The target was a proteasome assembly chaperone family protein from Candidatus Bathyarchaeota archaeon, with the sequence: MSVKEVFIKKFDKTIYLTLFEIENAVFAFFHEGKVKLGTLALSIPKTIEPNISSVLIGDKFIVTARILAEKLALKFNKIAFASIALDDDEATLLKVSIELLNKI

The starting binder was a nanobody (VHH) of 119 residues: EVQLLESGGGLVQPGGSLRLSCAASGRTFKFDFLAWFRQAPGKERELVSEINSKGRTDYADSVKGRFTISRDNSKNTLYLQMNSLKPEDTAVYYCNADRVDGYGLSSYWGQGTLVTVSS

The predicted pose of the binder on its target:
């Protein structure tokens, strides 16, 4: 079990990624300020099957949450959960979140 | 197909100014982000400045106060005004454009324009 925290300052905001990795899964929390649960998606580590990801909780930024869960699942070759607790336009959130993924 | 073409590079003395331009051509898409990167000899490419579609900007600490990024959406053109240039600013400057869609982030790069700051 490992925990990592990275951050980025961009567009006058500080955005954090807190990552928990266990033997068979990763859990990524994208947040401003303290860690909290937002829109939650999960994904399996596959690229060619339909329905590789799903939103479990929340109704904001669902496309971003699914994309990030899918990228995490492939990066770690594990089941991945992505929680998006951010407030900005979706294009900015996705871009900053992808940049955070590149720091881990 | 999207093509990015940088211009405005050259040789300039310390303390001087240059204005870089990047024109996008091909099938026109609105880009969500436009950016300038630079790469000095023997160093990794680094972000210089970025501007989003709503005009929000961000700058590397090393260029804050000296460089100004802007965009003209009607002409699909990105600019970088570089003032108070230093020898440390010598690099190849690259234009970058990003588009976000339901499948992720697509990134496009120009070929670069050389800026040399030397006496």
């Amino acid at each position: 079990m490992s925990v990592k925290e990275v951050f980025i300052k961009k567009f006058d905001k500080t955005i954090y990624l807190t990552l928990f990795e266990i033997e068979n899964a990763v859990f990524a929390f994208f947040h401003e300020g303290k860690v909290k649960l937002g829109t939650l998606a999960l994904s399996i580590p596959k690229t060619i099957e339909p329905n590789i990801s799903s939103v479990l909780i929340g109704d904001k930024f669902i496309v971003t949450a699914r994309i990030l869960a899918e990228k995490l699942a492939l990066k770690f070759n594990k089941i991945a959960f992505a929680s998006i607790a951010l407030d900005d336009d979706e294009a900015t959130l996705l871009k900053v979140s992808i940049e955070l993924l590149n720091k881990i | 197909e999207v093509q990015l073409l940088e211009s405005g590079g050259g040789l300039v003395q310390p303390g001087g100014s240059l204005r870089l331009s990047c024109a996008a051509s091909g099938r026109t898409f609105k880009f969500d982000f436009l950016a300038w990167f630079r790469q000095a000899p023997g160093k990794e490419r680094e972000l210089v400045s970025e501007i989003n579609s709503k005009g929000r900007t961000d700058y590397a600490d090393s260029v804050k106060g000296r460089f100004t990024i802007s965009r003209d959406n009607s002409k699909n053109t990105l600019y970088l005004q570089m003032n108070s240039l230093k020898p440390e600013d010598t690099a190849v400057y690259y234009c970058n454009a990003d588009r976000v869609d339901g499948y992720g982030l697509s990134s496009y790069w120009g070929q670069g324009t050389l800026v040399t700051v030397s006496s």

The site comprised K10 and the aromatic F11, an acidic loop running from D87 to D89, and a helix presenting A91, T92 and K95. (Each chain is numbered sequentially, without an antibody scheme.) From the nanobody's CDR2, E50, N52, R56 and D58 gathered around target F11, while E50 formed salt bridges to target K10 and K95, and R56 to target D88 and D89. The helix was met by D32 and F33 of CDR1 and by D98, V100 and L105 of CDR3.

All structures and binding effects described here were computed rather than measured, and may be mistaken. Each variant was made from the best design so far, called the template, and compared with it.

The CDR3 mutation G102P was predicted to leave affinity about as it was. Glycine had grazed target V63 and I67, and proline grazed I67 and L94. This peripheral position seemed to accept a much stiffer backbone without profiting from it, and the starting design remained the template.

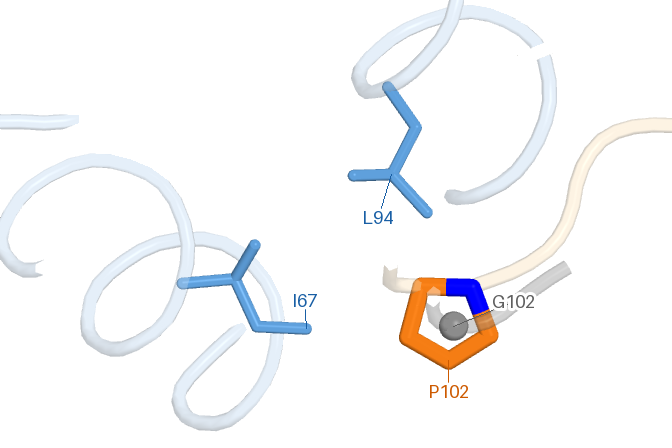
G102P beside target I67 and L94, with the old binder laid onto the new pose, the old residue in gray, the new one in orange and the target's residues in blue. These views use one predicted model apiece and draw its polar contacts as dashes; the discussion ignores those that don't recur across predictions.

When D58N was introduced into CDR2, predicted binding held steady. The amide lay against target K10 and F11 as the carboxylate had, which suggested that the charge was dispensable. Nearby, binder E50 gained packing against target K10 but lost its salt bridge to K95, and binder R56 lost its hydrogen bond to the target F11 backbone. The template kept D58.

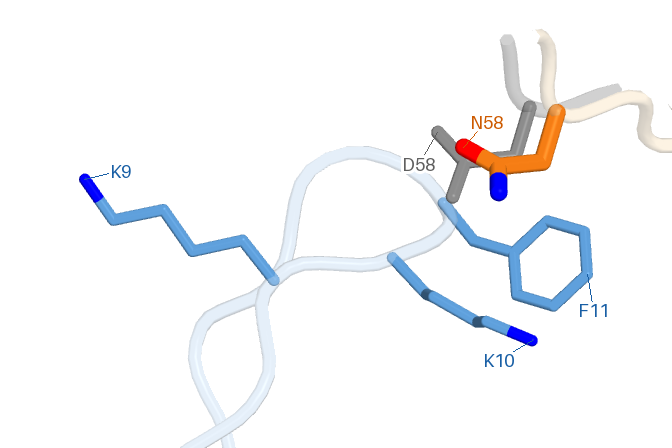
D58N with target K9, K10 and F11.

D98Y, in CDR3, appeared to impair modelled binding severely. The aspartate had formed a salt bridge with target K95, which a bulky, neutral tyrosine cannot reproduce. That loss was a plausible cause, but the variant could not be placed reliably on the target, so its contacts were unknown. It was discarded.

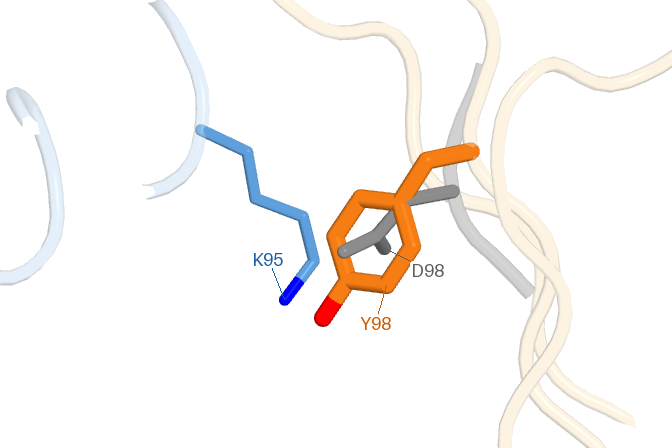
D98Y with target K95.

The CDR2 mutation N52M weakened predicted affinity. Methionine rested on target F11 as asparagine had, but binder F33 and E50 no longer packed against that ring, and binder R56 lost its hydrogen bond to the F11 backbone. The longer side chain may have crowded its neighbors, and it was not kept.

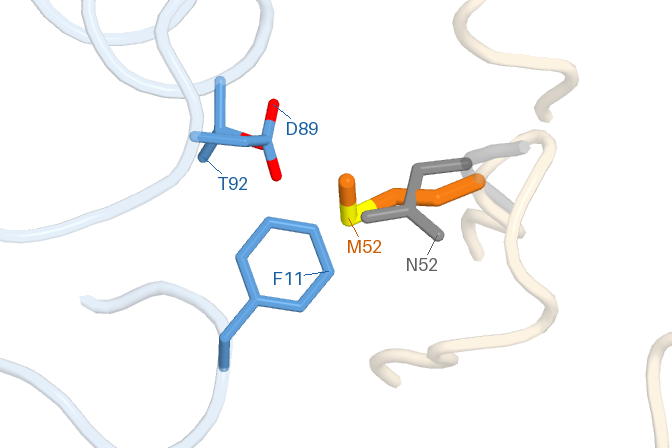
N52M with target F11, D89 and T92.

With D101E in CDR3, computed binding was essentially unchanged. Aspartate had only brushed target I67, and glutamate found no stable partner. The backbone of binder Y103 gained a hydrogen bond to target K71, and binder E50 was no longer near the like charge of target E99, but these changes brought no evident benefit. The template stood.

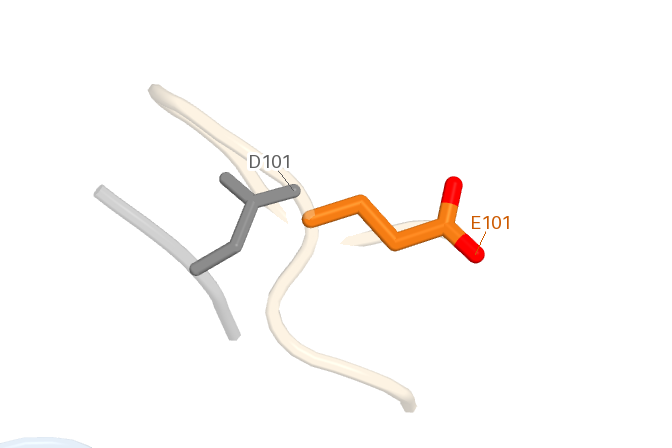
D101E, with no target residue close enough to be drawn.

N52T appeared to improve predicted binding, and the variant became the template. Threonine preserved the packing against target F11. As with methionine, binder F33 left that ring and binder R56 lost its bond to the F11 backbone, so those losses alone could not explain the result for N52M. Here, however, binder E50 stayed against F11. A short, branched side chain perhaps fitted the space better, although no new contact accounted for the gain.

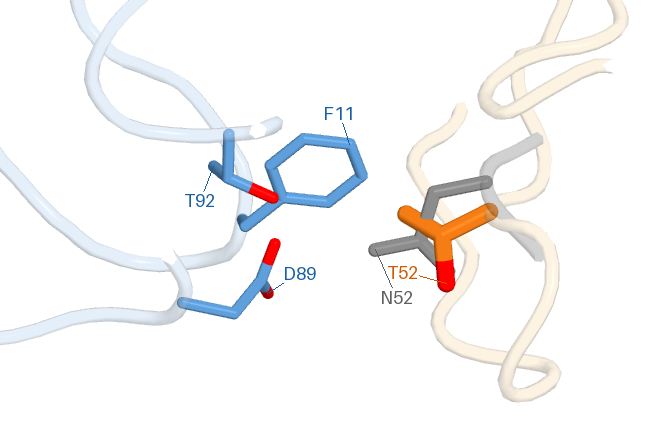
N52T with target F11, D89 and T92.

T57W, in CDR2, left expected affinity where it was. Both side chains made only glancing contact with target F11, so the large indole apparently found little surface to cover. Binder D58 gained a hydrogen bond to the F11 backbone, to no clear advantage, and T57 was retained.

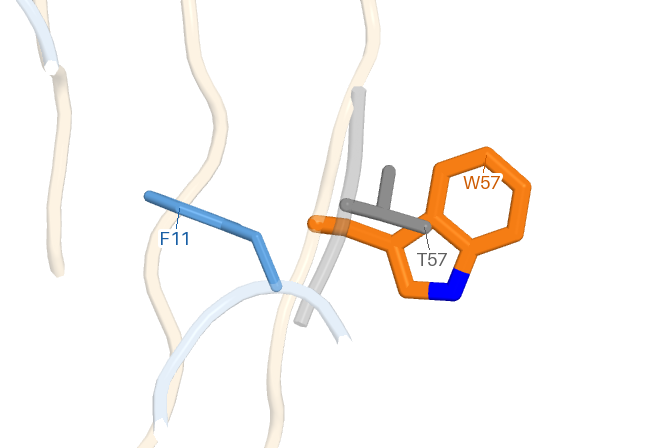
T57W with target F11.

When D32M+R56T was introduced into the template, predicted binding declined. In CDR1, D32 had rested on target A91, whereas methionine made no lasting contact. In CDR2, threonine still met target F11 and removed a positive charge from beside target K13, but it gave up the arginine's salt bridges to D88 and D89. Binder L105 also left target K95, while binder E50 and D98 gained packing against target K10 and K95, respectively. The lost charge pairing was the likeliest cause, though this variant alone could not separate the mutations. Neither was kept.

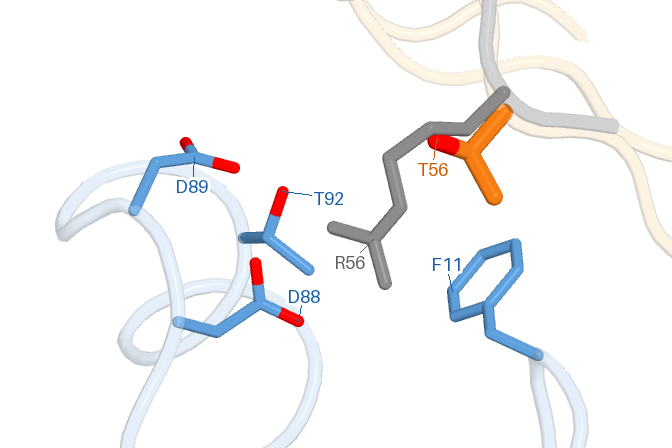
R56T with target F11, D88, D89 and T92.

D32M alone appeared to have little effect on modelled binding and was not adopted. Position 32 again lost touch with target A91. Elsewhere, gains and losses seemed to cancel: binder T52 reached target T92 and binder S53 hydrogen-bonded to target D89, for example, while salt bridges from binder E50 to target K95 and from binder R56 to target D88 disappeared. The comparison pointed to R56T as the harmful member of the preceding pair.

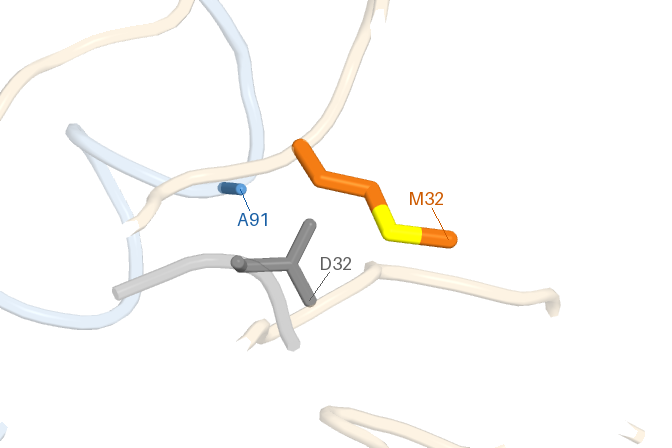
D32M with target A91.

The CDR1 mutation F33A improved predicted affinity and joined N52T in the template. Phenylalanine had lain across target A91, T92 and K95, whereas alanine scarcely reached these residues or D89. The nanobody shifted its pose, and its T52 now packed against target D88 and T92 and hydrogen-bonded to D88. In exchange, binder D32 left target A91, and the salt bridges from binder E50 to target K95 and from binder R56 to target D89 were lost. For all its own contacts, the ring may have kept CDR2 from settling against the acidic loop.

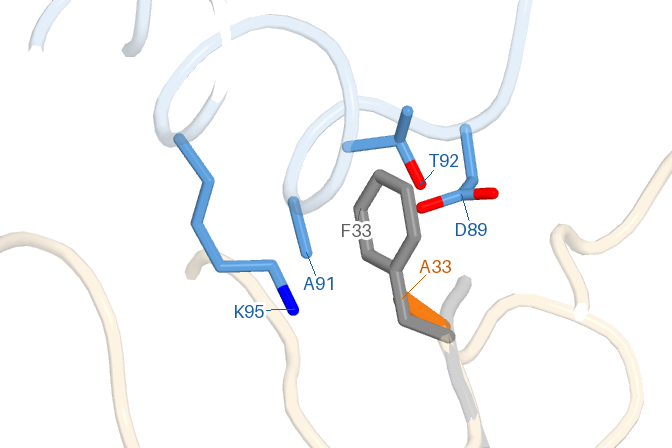
F33A with target D89, A91, T92 and K95, the old binder laid onto the new pose.

When T52K was placed in this template, computed binding fell sharply. Lysine formed a salt bridge with target D88 and leaned on D89, but gave up threonine's packing against F11, D88 and T92. The pose moved, and binder S53 lost its hydrogen bonds and packing with target D89. A complementary charge apparently could not make up for a poor fit, and the variant was rejected.

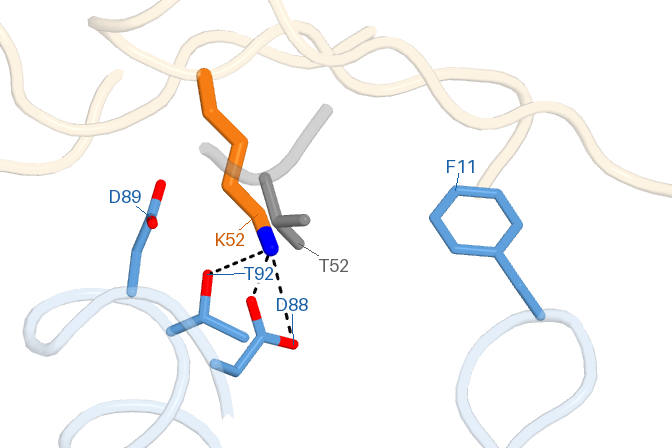
T52K with target F11, D88, D89 and T92.

T52H appeared to impair predicted binding greatly as well. Histidine kept a hydrogen bond to target D88, but its packing moved to D89, and binder K54 lost its salt bridge to target D87 and its backbone hydrogen bond to D88. New packing of binder L47 against target K10 and F11, also seen with lysine, did not compensate. Together, methionine, lysine and histidine suggested that position 52 had room only for a compact residue. Threonine stayed.

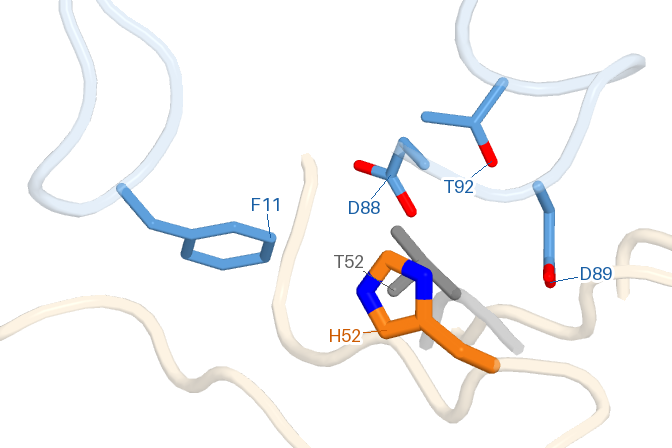
T52H with target F11, D88, D89 and T92.

R99F, in CDR3, left modelled affinity much the same and was not carried forward. Arginine and phenylalanine each only skimmed target A91, which probably explained why so large a chemical change mattered so little. Binder S53 gained a hydrogen bond to the target D89 backbone, and binder R56 ceased to pack against target K13.

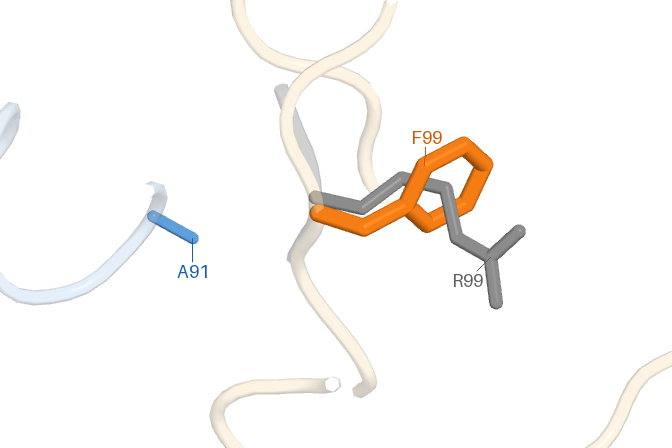
R99F with target A91.

When T57V was introduced, predicted binding held level, and the template was unchanged. Valine, with a methyl in place of the hydroxyl, remained at the fringe of target F11, and binder S53 again gained a bond to the target D89 backbone. As with tryptophan, the side chain at position 57 seemed to contribute little.

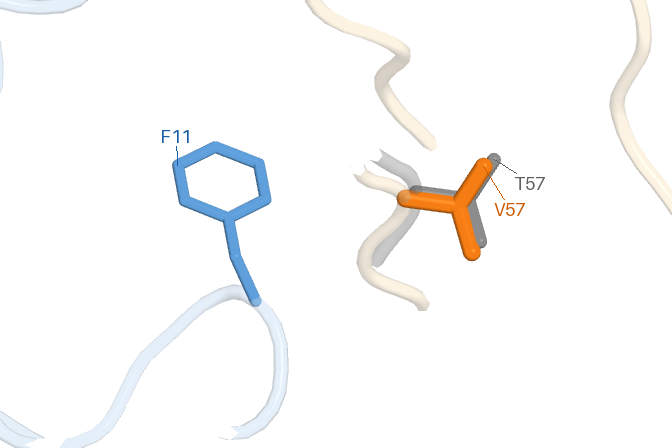
T57V with target F11.

R56D appeared to weaken computed binding drastically and was discarded. The arginine had packed against target F11 and K13, hydrogen-bonded to the D87 backbone and formed a salt bridge with D88. No dependable pose emerged for the variant, but aspartate would presumably lack that reach and face the acidic loop with a like charge. This agreed with the inference drawn for R56T.

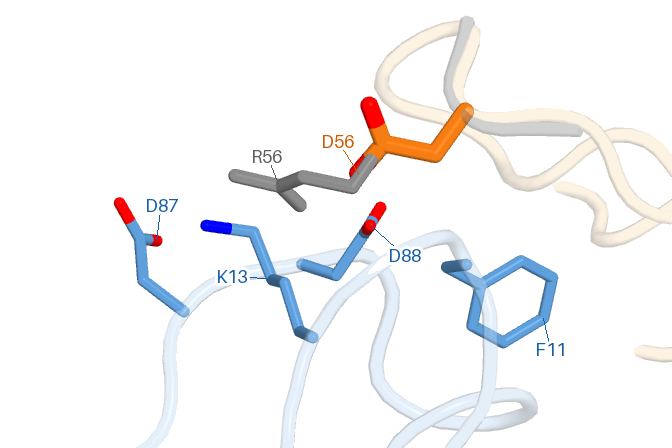
R56D with target F11, K13, D87 and D88, the variant laid onto the earlier design's pose.

The pair A33S+S53G improved predicted affinity and entered the template. Where alanine had made only faint contact, S33 in CDR1 hydrogen-bonded to target K95 and, through its backbone, to target D89. In CDR2, glycine gave up the serine's side-chain hydrogen bonds to target D88 and D89 and its packing against D89, but its backbone now bonded to D88 as well as D89. The new hydroxyl, a more adaptable backbone or both could have been responsible, since neither mutation was tested alone.

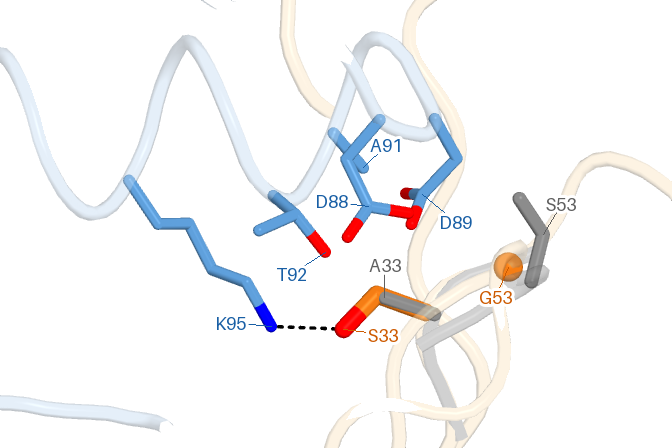
A33S+S53G with target D88, D89, A91, T92 and K95.

When D98Y was introduced into this template, predicted binding dropped steeply, as it had in the starting design. Tyrosine still packed against target K95, but the salt bridge was gone, and new packing of binder S33 against target A91 did not offset it. The lysine therefore seemed to need a countercharge at this position, and D98 was retained.

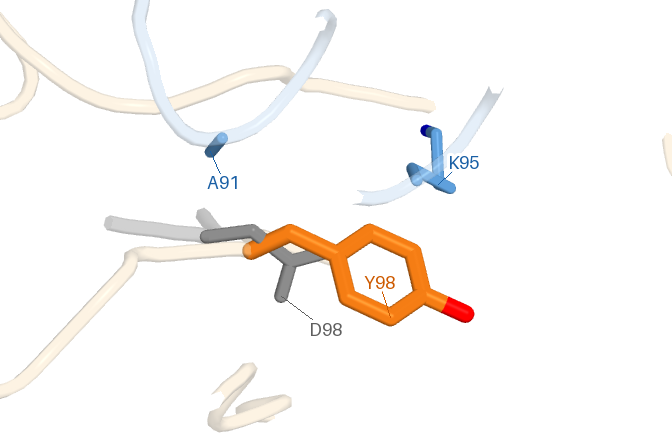
D98Y with target A91 and K95.

The best design carried F33S+N52T+S53G and was predicted to bind far better than the starting nanobody, with a confidently modelled interface. Its sequence was: EVQLLESGGGLVQPGGSLRLSCAASGRTFKFDSLAWFRQAPGKERELVSEITGKGRTDYADSVKGRFTISRDNSKNTLYLQMNSLKPEDTAVYYCNADRVDGYGLSSYWGQGTLVTVSS

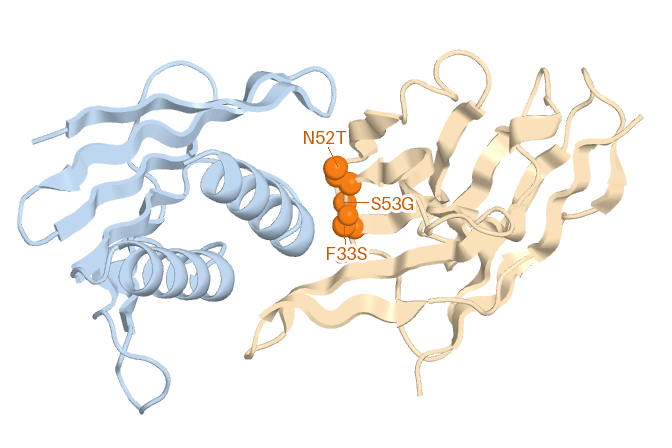
The whole final complex, with the target in pale blue, the binder in pale orange and the side chains that differ from the start as orange spheres.

The predictions favored a binder whose CDR2 lay closely against target F11 and the D87 to D89 loop. This called for small residues: threonine at binder position 52, where it combined packing with a hydrogen bond to target D88, and alanine in place of phenylalanine at 33 or, better still, serine there together with glycine at 53. Around them, the models favored complementary charges, most clearly binder R56 facing target D88 and binder D98 facing target K95. Binder E50 paired with target K10 and K95, binder K54 paired with target D87, and binder V100 and L105 covered target A91 and L94, although these positions were never varied.

The single mutations tried at binder positions 32, 57, 58, 99, 101 and 102 made little predicted difference. What the predictions disfavored was a long or bulky side chain at 52, even one charged to suit the loop, the phenylalanine ring at 33, and the loss of the positive charge at 56 or of the negative charge at 98.